Student: How does an antibody grip a surface where charged lysines sit among greasy side chains? That is the problem at this site on the 10 kDa chaperonin.

The target is: MKFYKIIPLLDRVIIKPILKKKKSLIITSETNTKSFKGQVLAVGKGKNNYKMTLKIGDIVLYGKYSGTKIRINNKKYLIMHESDVYAILK

The starting Fv is: VH: QVQLVQSGAEVKKPGASVKVSCKASGYTFTDYYINWMRQAPGQGLEWMGWIFTANGAATYADKFQGRVTFTLDTSISTAYMELSRLRSDDTAVYYCARDGYDFGGGDIYDIWGQGTLVTVSS VL: DVVMTQSPLSLPVTLGQPASISCRSSQSLLNIFGDSDLHWYLQKPGQSPQLLIYEVSNRASGVPDRFSGSGSGTDFTLKISRVEAEDVGVYYCMQDGFFERTFGQGTKLEIK

Structure prediction before any mutation:
Amino acid sequence: MKFYKIIPLLDRVIIKPILKKKKSLIITSETNTKSFKGQVLAVGKGKNNYKMTLKIGDIVLYGKYSGTKIRINNKKYLIMHESDVYAILK
Amino acid sequence: QVQLVQSGAEVKKPGASVKVSCKASGYTFTDYYINWMRQAPGQGLEWMGWIFTANGAATYADKFQGRVTFTLDTSISTAYMELSRLRSDDTAVYYCARDGYDFGGGDIYDIWGQGTLVTVSS
Amino acid sequence: DVVMTQSPLSLPVTLGQPASISCRSSQSLLNIFGDSDLHWYLQKPGQSPQLLIYEVSNRASGVPDRFSGSGSGTDFTLKISRVEAEDVGVYYCMQDGFFERTFGQGTKLEIK
């Protein structure tokens, strides 16, 4: 079985979801404001006037409904625009 | 053939530092994370962190933050782990392992180095 | 941190008999896709660990079909249908669904 390198086009990134601990941070104002944690696995080259800020390996927060689920070699990921990512966690 | 070959055993005094090397061969080094684990005598495995070999981004387990540093020399396909301010409970076998499960063409920790015994003697 | 608890810690087994090892996570490993990021490793005496099972139930390359994994969320099981002499060693579960990867304490399988 051969794994393919996936190169997101334009300003897209590929995210691997990471679980958040229940006792760490809970956004409790409303369920539609809940964020998820993830690791950036691939970053597009950007658009004409837009240089990518995210880098492979970055740990990020993104919105609950951000991105599209994709499947590569029976592994599931999210693909989304960089603008759908809220923050980089340090 | 795909392998990780680590540097030899080390004996250190408390307060010193140790630097363990992990040389990769048989695959594209920059496609993989290198993870570091350790195993104290008679004990289980403990994850120390990872480094992404293409850009040098490193992440450390909280327990080791501030004492451990991961570095690379991509020209010789080698990763390094340096642990400072050694104490007797740092005596362990230290392992490197590759992670290429996501886009690297392998499974999570499918290849491990042979291990490096670091003994910290009082 | 997410604690992985294995049982039993010592598992003497008669050759040819089945074996079962339990692994429990202190928090659910169920991700947004409905999968669990739980893996099993075997460390044979004097050797480095080797991957047996990834993502609960998938056998790594070269692993015999007498090994199987199951479970979801917080409770996971590794089964060996017929234990062979080469199966001796310490079995570890490991999770990578959270930021910090954590291993179980290990289950030492021995032939009695």
């Amino acid at each position: 079985m051969k794994f393919y390198k996936i190169i997101p086009l334009l300003d897209r990134v590929i995210i691997k979801p990471i679980l958040k601990k229940k006792k760490s941070l809970i956004i409790t104002s409303e369920t539609n404001t809940k964020s998820f944690k993830g690791q950036v696995l691939a970053v597009g080259k950007g658009k004409n006037n837009y240089k990518m800020t995210l880098k492979i390996g970055d740990i990020v927060l993104y919105g609950k409904y951000s991105g599209t689920k994709i499947r590569i070699n029976n592994k599931k990921y999210l693909i989304m625009h960089e603008s759908d990512v809220y923050a980089i966690l340090k | 053939q795909v392998q990780l070959v680590q540097s030899g055993a080390e004996v250190k005094k408390p307060g010193a530092s140790v630097k363990v090397s992990c040389k990769a061969s048989g695959y594209t080094f920059t496609d993989y994370y290198i993870n570091w684990m350790r195993q104290a005598p008679g004990q289980g495995l403990e994850w120390m962190g990872w480094i992404f070999t293409a850009n040098g981004a490193a992440t450390y387990a909280d327990k080791f933050q501030g004492r451990v540093t991961f570095t690379l020399d991509t020209s010789i396909s080698t990763a390094y782990m340096e642990l400072s301010r050694l104490r007797s409970d740092d005596t362990a076998v230290y392992y490197c392992a590759r992670d290429g499960y996501d886009f690297g063409g392998g499974d999570i920790y499918d290849i491990w180095g042979q291990g490096t015994l670091v003994t910290v003697s009082s | 941190d997410v604690v992985m608890t294995q049982s039993p810690l010592s598992l003497p087994v008669t050759l040819g008999q089945p074996a079962s090892i339990s692994c429990r996570s202190s928090q659910s490993l169920l991700n947004i896709f409905g999968d669990s990021d739980l893996h099993w490793y075997l460390q044979k005496p004097g050797q480095s660990p080797q991957l047996l099972i990834y993502e609960v139930s998938n056998r790594a390359s070269g692993v015999p079909d007498r090994f199987s994994g199951s479970g979801s969320g917080t409770d996971f099981t590794l089964k060996i249908s017929r234990v062979e002499a080469e199966d001796v060693g310490v079995y570890y579960c490991m999770q990578d669904g959270f930021f910090e990867r954590t291993f179980g304490q290990g289950t030492k399988l021995e032939i009695k």

Tutor: Lysine offers both a positive tip for pairing and a hydrocarbon stem for packing, but burying any charge costs hydration. All structures and outcomes here are computed, not measured. Numbering runs sequentially along each chain, following no antibody scheme; heavy and light denote the binder.

Student: What should heavy p.Asp102Asn + light p.Phe33Tyr + light p.Phe98Ser do to target engagement?

Tutor: Probably weaken it greatly. Asparagine lacks the charge that pairs heavy Asp102 with target Lys16. Light Phe33 gains a hydroxyl near target Pro17 and Leu78, and serine removes the ring lying along target Leu19 to Lys21. No reliable pose emerges to apportion blame.

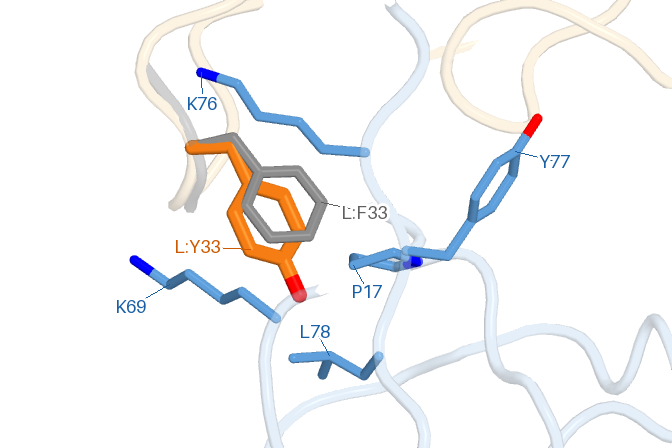
Light p.Phe33Tyr overlaid near target Pro17 and Leu78, with the old side chain gray, the new orange and target residues blue. Each close-up shows one of several predicted models, with close polar atoms joined by dashes; a bond that most other predictions lack is treated as absent in the text.

Student: Does heavy p.Tyr33Arg + heavy p.Gly105Asp + light p.Leu29Gly bind less well than the incumbent, our best design so far?

Tutor: Yes, far less well, by prediction. Heavy Tyr33 hydrogen-bonds to target Gln39, while the other two positions only graze the target. The new geometry is uncertain, but arginine may be unwelcome among lysines, and glycine may loosen CDR-L1.

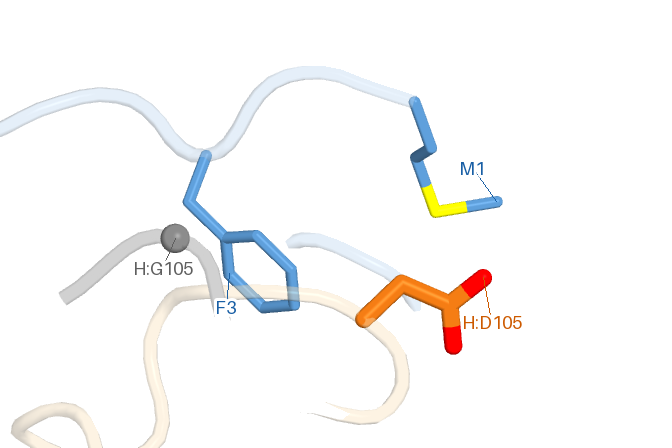
Heavy p.Gly105Asp overlaid near target Met1 and Phe3.

Student: Any binding penalty from heavy p.Tyr101Asp + light p.Phe33Asp?

Tutor: Yes, a large predicted one. Heavy Tyr101 rests against target Lys75, and light Phe33 nestles among target Pro17, Lys69, Lys76, Tyr77 and Leu78. Acids look apt beside lysines, but presumably cannot replace the rings' packing.

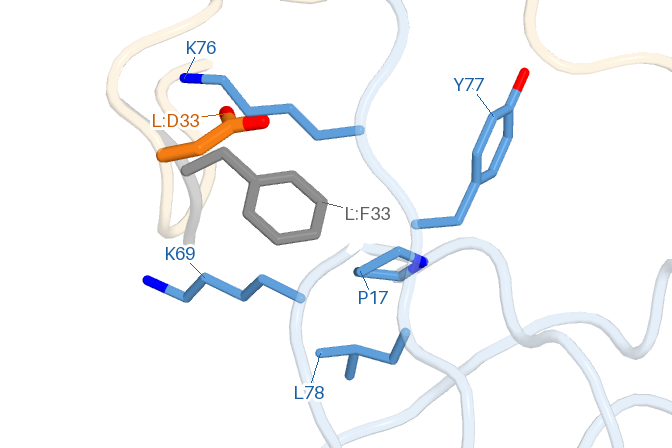
Light p.Phe33Asp overlaid near target Lys69, Lys76 and Tyr77.

Student: Quick check on heavy p.Tyr101Asp + light p.Phe98Tyr: gain, loss, or wash?

Tutor: A large predicted loss. Light position 98 keeps a ring for target Leu19 to Lys21, whereas heavy position 101 again loses its own. That casts suspicion on the aspartate, though this step doesn't isolate it.

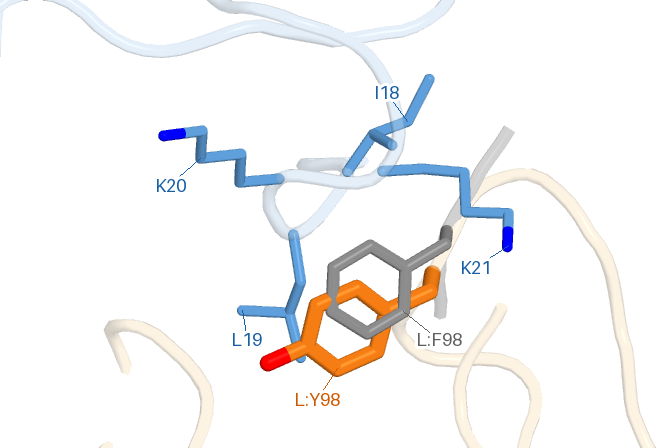
Light p.Phe98Tyr beside target Leu19, Lys20 and Lys21.

Student: Does heavy p.Trp50Ala + light p.Glu55Gln + light p.Phe98Ile make the binder stick better?

Tutor: No, predicted binding is much worse. Heavy Trp50 skims target Gln39 and Gly57, and light Glu55 skims target Asn74 and Lys75. Removing tryptophan may undermine neighbouring loops, and branched isoleucine may cover target Leu19 to Lys21 poorly.

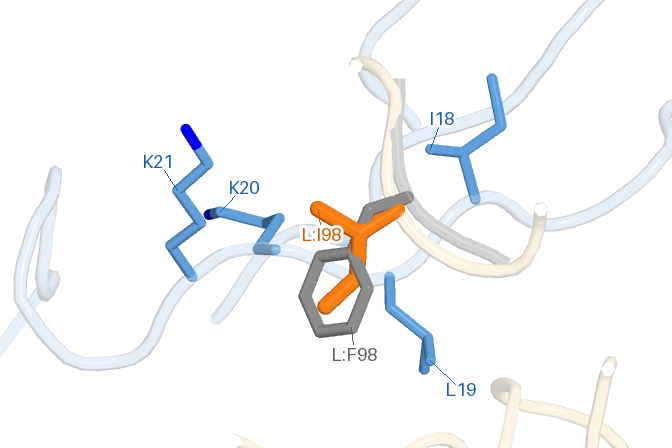
Light p.Phe98Ile overlaid near target Ile18 to Lys21.

Student: Predict the consequence of heavy p.Trp50His + heavy p.Gly106Ile.

Tutor: Probably weaker engagement. Both original residues make only glancing contact, heavy Gly106 with target Phe3, so contacts explain little. A bulky isoleucine might restrict how CDR-H3 bends.

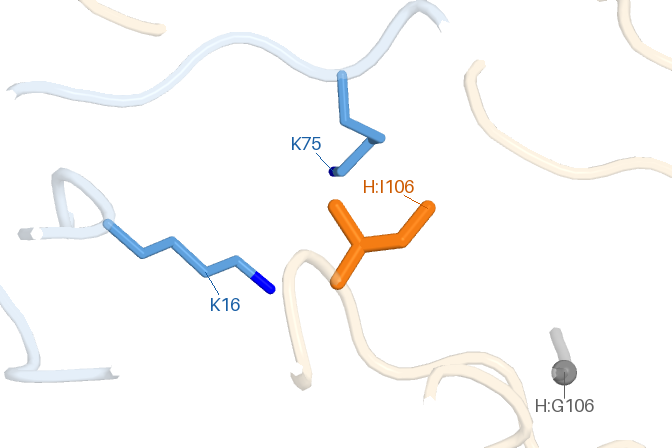
Heavy p.Gly106Ile overlaid near target Lys16 and Lys75.

Student: Does light p.Phe33Tyr + light p.Phe99Tyr bind less well than the incumbent?

Tutor: Yes, far less well in the model. Light Phe33 lies against target Pro17 and Leu78, and light Phe99 against target Ile59. Each gains only a hydroxyl, suggesting that at least one site resists extra polarity or length.

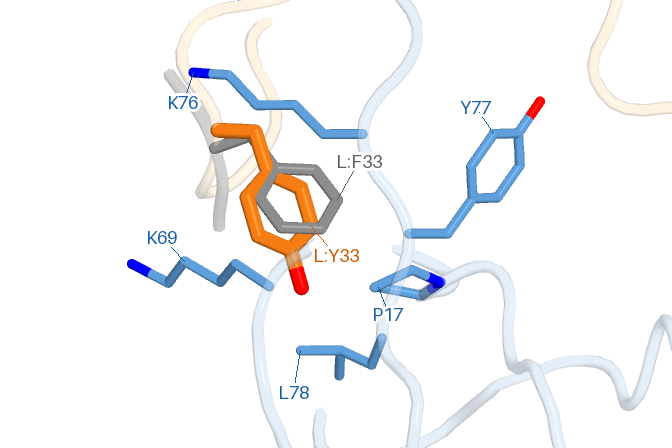
Light p.Phe33Tyr among target Pro17, Tyr77 and Leu78.

Student: Any penalty from heavy p.Gly100Arg + heavy p.Asp102Pro?

Tutor: None; it's a predicted bonus, and both enter the incumbent. Heavy Arg100 makes no lasting contact. Proline keeps touching target Leu41 but surrenders the salt bridge to Lys16 and hydrogen bond to Tyr77. Light Asp96 gains a backbone hydrogen bond to target Lys16, heavy Phe103 trades target Ile14 and Leu41 for Lys5, and heavy Tyr33 releases target Gln39. Perhaps a stiffer CDR-H3 outweighs the losses.

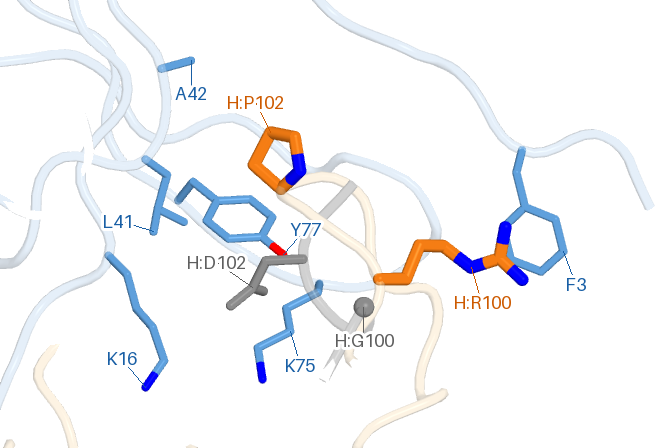
Heavy p.Asp102Pro + heavy p.Gly100Arg near target Lys16, Leu41 and Tyr77.

Student: Gain, loss, or wash for heavy p.Phe52Met + heavy p.Phe103Ile + light p.Phe98Arg?

Tutor: A steep computed loss. Three rings disappear: heavy Phe52 from target Ile56, heavy Phe103 from target Tyr4 to Ile6, and light Phe98 from target Leu19 to Lys21. Arginine may also repel those last lysines.

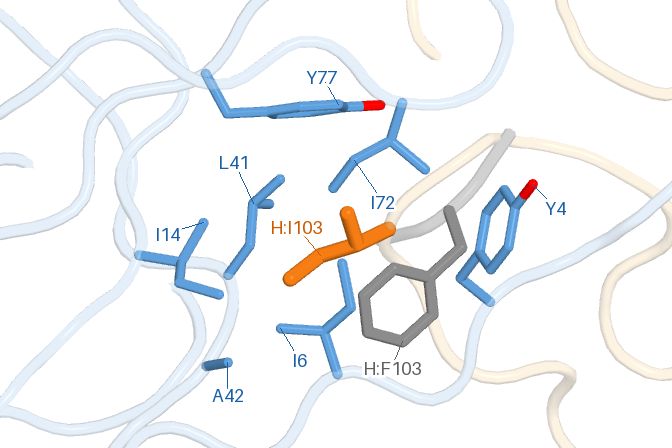
Heavy p.Phe103Ile near target Tyr4, Ile6 and Ile14.

Student: Would light p.Phe33Arg + light p.Gly97Ser improve the grip?

Tutor: No, it is expected to weaken greatly. Arginine puts positive charge where phenylalanine fits between target Lys69 and Lys76. Light Gly97 shares a backbone hydrogen bond with target Leu19, which adding a side chain could distort.

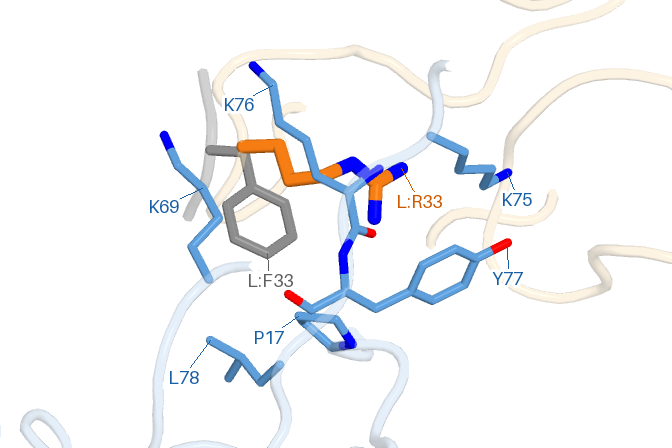
Light p.Phe33Arg overlaid near target Lys69, Lys75 and Lys76.

Student: What follows from heavy p.Gly105Glu + light p.Phe98Tyr + light p.Phe99Leu?

Tutor: Probably stronger engagement, and all three carry forward. Light Leu99 reaches target Ile18 as well as Ile59, plausibly a better aliphatic fit. Light Tyr98 preserves the ring's contacts, and heavy Glu105 merely brushes target Phe3. Heavy Tyr33 regains target Gln39, while heavy Phe103 swaps target Lys5 for Ile14. Credit is shared, but tolerance of tyrosine further implicates heavy p.Tyr101Asp in their earlier pairing.

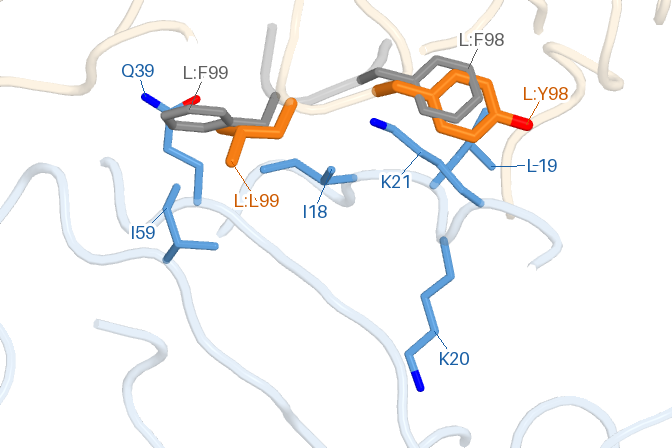
Light p.Phe98Tyr + light p.Phe99Leu near target Ile18, Leu19 and Ile59.

Student: Does heavy p.Tyr33Asp + light p.Leu99Pro bind less well than this incumbent?

Tutor: Yes, predicted binding falls sharply. The mutations remove the tyrosine bonded to target Gln39 and the leucine touching target Ile18 and Ile59. Proline might also bend CDR-L3, though there is no trustworthy pose to check.

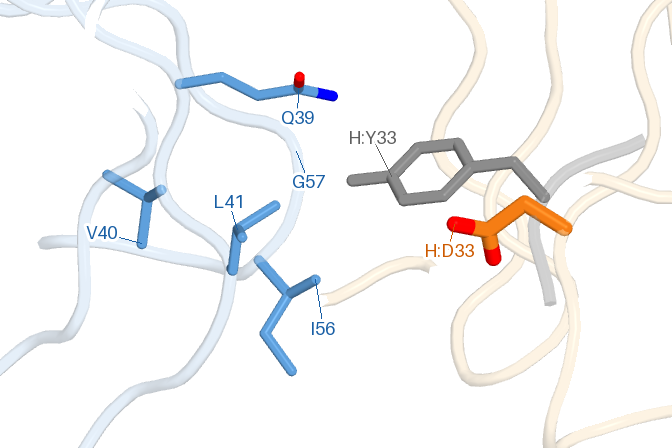
Heavy p.Tyr33Asp overlaid near target Gln39 and Leu41.

Student: Any penalty from heavy p.Tyr101Leu + light p.Leu30His + light p.Tyr54Phe?

Tutor: None predicted, and no bonus either, so the incumbent stays. Heavy position 101 goes from grazing target Leu41 to grazing Tyr4, light position 30 stays marginal to target Leu19, and light framework position 54 has no stable contact. Such peripheral positions seem to tolerate these replacements.

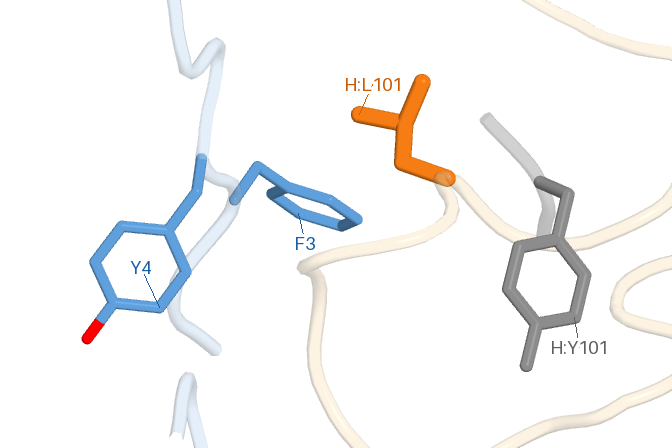
Heavy p.Tyr101Leu overlaid near target Phe3 and Tyr4.

Student: Quick check on light p.Asp96Ile + light p.Leu99Arg: gain, loss, or wash?

Tutor: A large modelled loss. Isoleucine cannot keep the salt bridge to target Lys16, and arginine brings charge to greasy target Ile18 and Ile59. Both make CDR-L3 more positive, which may suit this surface poorly.

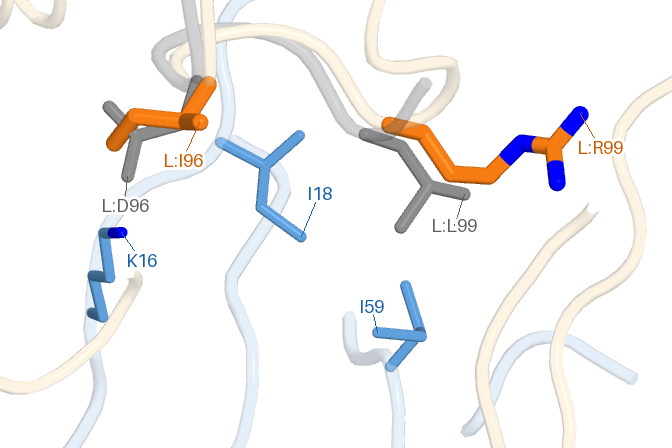
Light p.Leu99Arg + light p.Asp96Ile near target Lys16, Ile18 and Ile59.

Student: Does heavy p.Tyr33Asn + light p.Asp96Ser make the binder stick better?

Tutor: Yes, predicted binding improves, and both join the incumbent. Their bonds to target Gln39 and Lys16, respectively, vanish, but the pose shifts. Heavy Phe52 now meets target Gln39 and Leu41, heavy Asp31 presses against target Lys5, and light Arg101 escapes the like charge of target Lys16. Some CDR-H3 contacts with target Tyr77 and Ala42 go. Smaller side chains may allow a better overall seating.

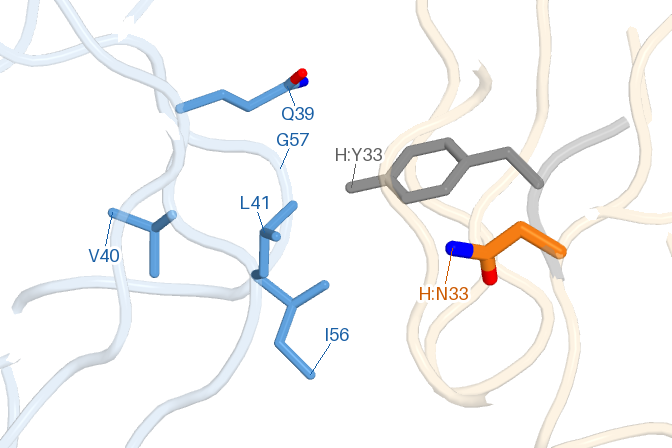
Heavy p.Tyr33Asn near target Gln39, Leu41 and Ile56.

Student: Predict the consequence of heavy p.Asp31Trp + heavy p.Glu105Gly.

Tutor: Probably stronger engagement, and both are kept. Tryptophan gives up the salt bridge to target Lys5 but still lies against it. Heavy Glu105, which in the shifted pose pairs with target Lys16 and Lys75 and hydrogen-bonds to Tyr77, reverts to a glycine with little contact. Heavy Asp107 now bridges to target Lys16, perhaps compensating. Light Asp1 loses target Lys21 and light Leu99 loses target Ile18, so contacts only partly explain the gain.

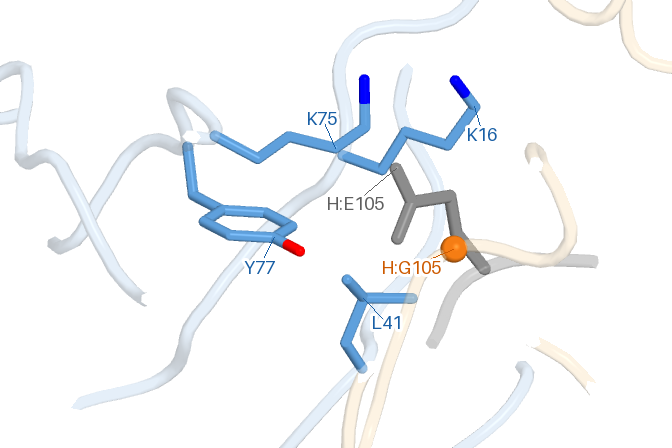
Heavy p.Glu105Gly near target Lys16, Lys75 and Tyr77.

Student: Does heavy p.Ala54Asp + light p.Phe33Ile + light p.Glu55Val bind less well?

Tutor: Yes, far less well, by prediction. Light Phe33 again loses its ring, valine cannot maintain light Glu55's present salt bridge to target Lys75, and aspartate brings charge near target Ile56. Any of these could contribute.

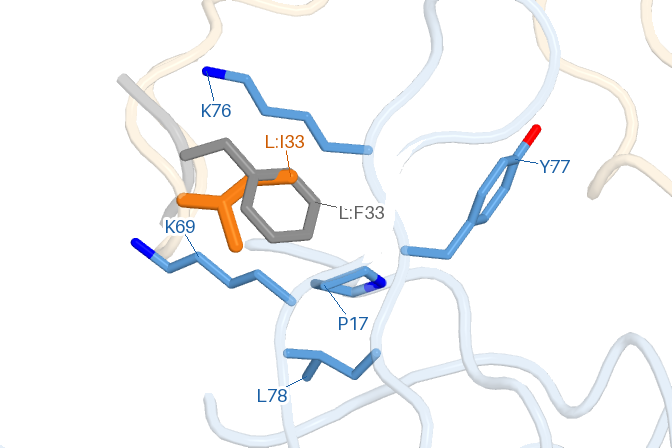
Light p.Phe33Ile among target Pro17, Tyr77 and Leu78.

Student: Any penalty from heavy p.Asp107Gly + light p.Leu29Val + light p.Tyr98Asp?

Tutor: Yes, a predicted penalty. Glycine forfeits salt bridges to target Lys16 and Lys75, and valine loses a faint contact with target Leu19. Light Asp98 pairs with target Lys21 but leaves Lys20, and light Asp37 loses its bridge to target Lys75. Extra packing by heavy Phe103 apparently cannot compensate.

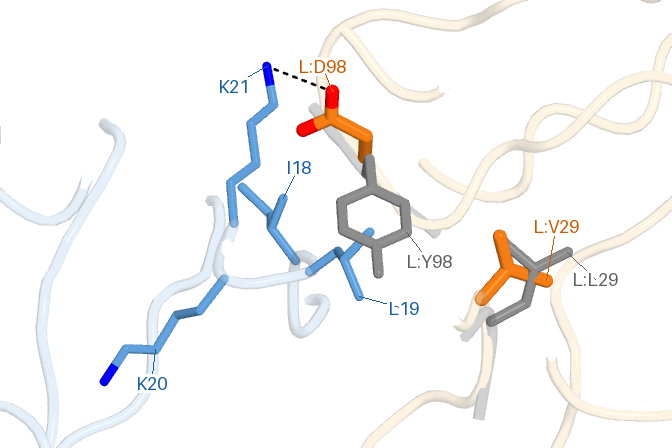
Light p.Tyr98Asp + light p.Leu29Val near target Leu19, Lys20 and Lys21.

Student: Which design comes out best overall?

Tutor: The one carrying heavy p.Asp31Trp + p.Tyr33Asn + p.Gly100Arg + p.Asp102Pro and light p.Asp96Ser + p.Phe98Tyr + p.Phe99Leu. It is predicted to bind far better than the start, with a confidently modelled interface.

Its sequence is: VH: QVQLVQSGAEVKKPGASVKVSCKASGYTFTWYNINWMRQAPGQGLEWMGWIFTANGAATYADKFQGRVTFTLDTSISTAYMELSRLRSDDTAVYYCARDRYPFGGGDIYDIWGQGTLVTVSS VL: DVVMTQSPLSLPVTLGQPASISCRSSQSLLNIFGDSDLHWYLQKPGQSPQLLIYEVSNRASGVPDRFSGSGSGTDFTLKISRVEAEDVGVYYCMQSGYLERTFGQGTKLEIK

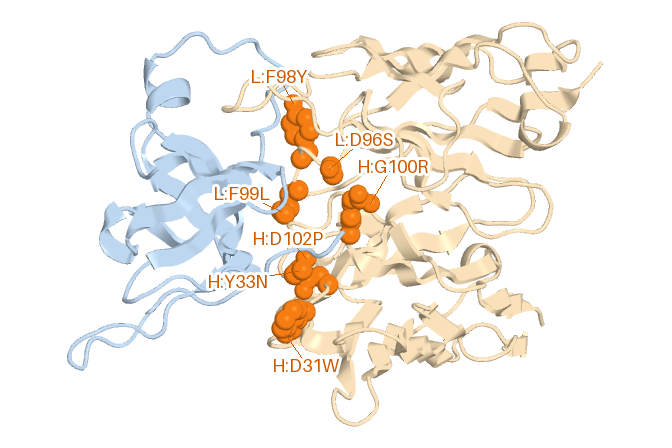
The whole final complex, target pale blue and binder pale orange, with side chains that differ from the start as orange spheres.

Student: So what does this target want from a binder?

Tutor: The predictions favor rings along lysines and greasy patches: light Phe33 between target Pro17, Lys69 and Lys76 to Leu78, tyrosine or phenylalanine at light 98 along target Leu19 to Lys21, heavy Phe52 on target Leu41 and Ile56, and heavy Trp31 and Phe103 on target Lys5. Light Leu99 suits target Ile59, and light Gly97 supplies a backbone bond to target Leu19.

They also favor well-placed acids: heavy Asp107 and light Asp37 for target Lys16 and Lys75, light Glu55 for target Lys75, and light Asp35 for target Lys76. Yet some polar bonds can be traded, apparently for fit, as with proline at heavy 102 and small neutral residues at heavy 33 and light 96.

They disfavor replacing light Phe33, removing the ring at light 98, and putting aspartate at heavy 101 or tyrosine, proline or arginine at light 99. Since every step combines mutations, each single-position preference remains an inference.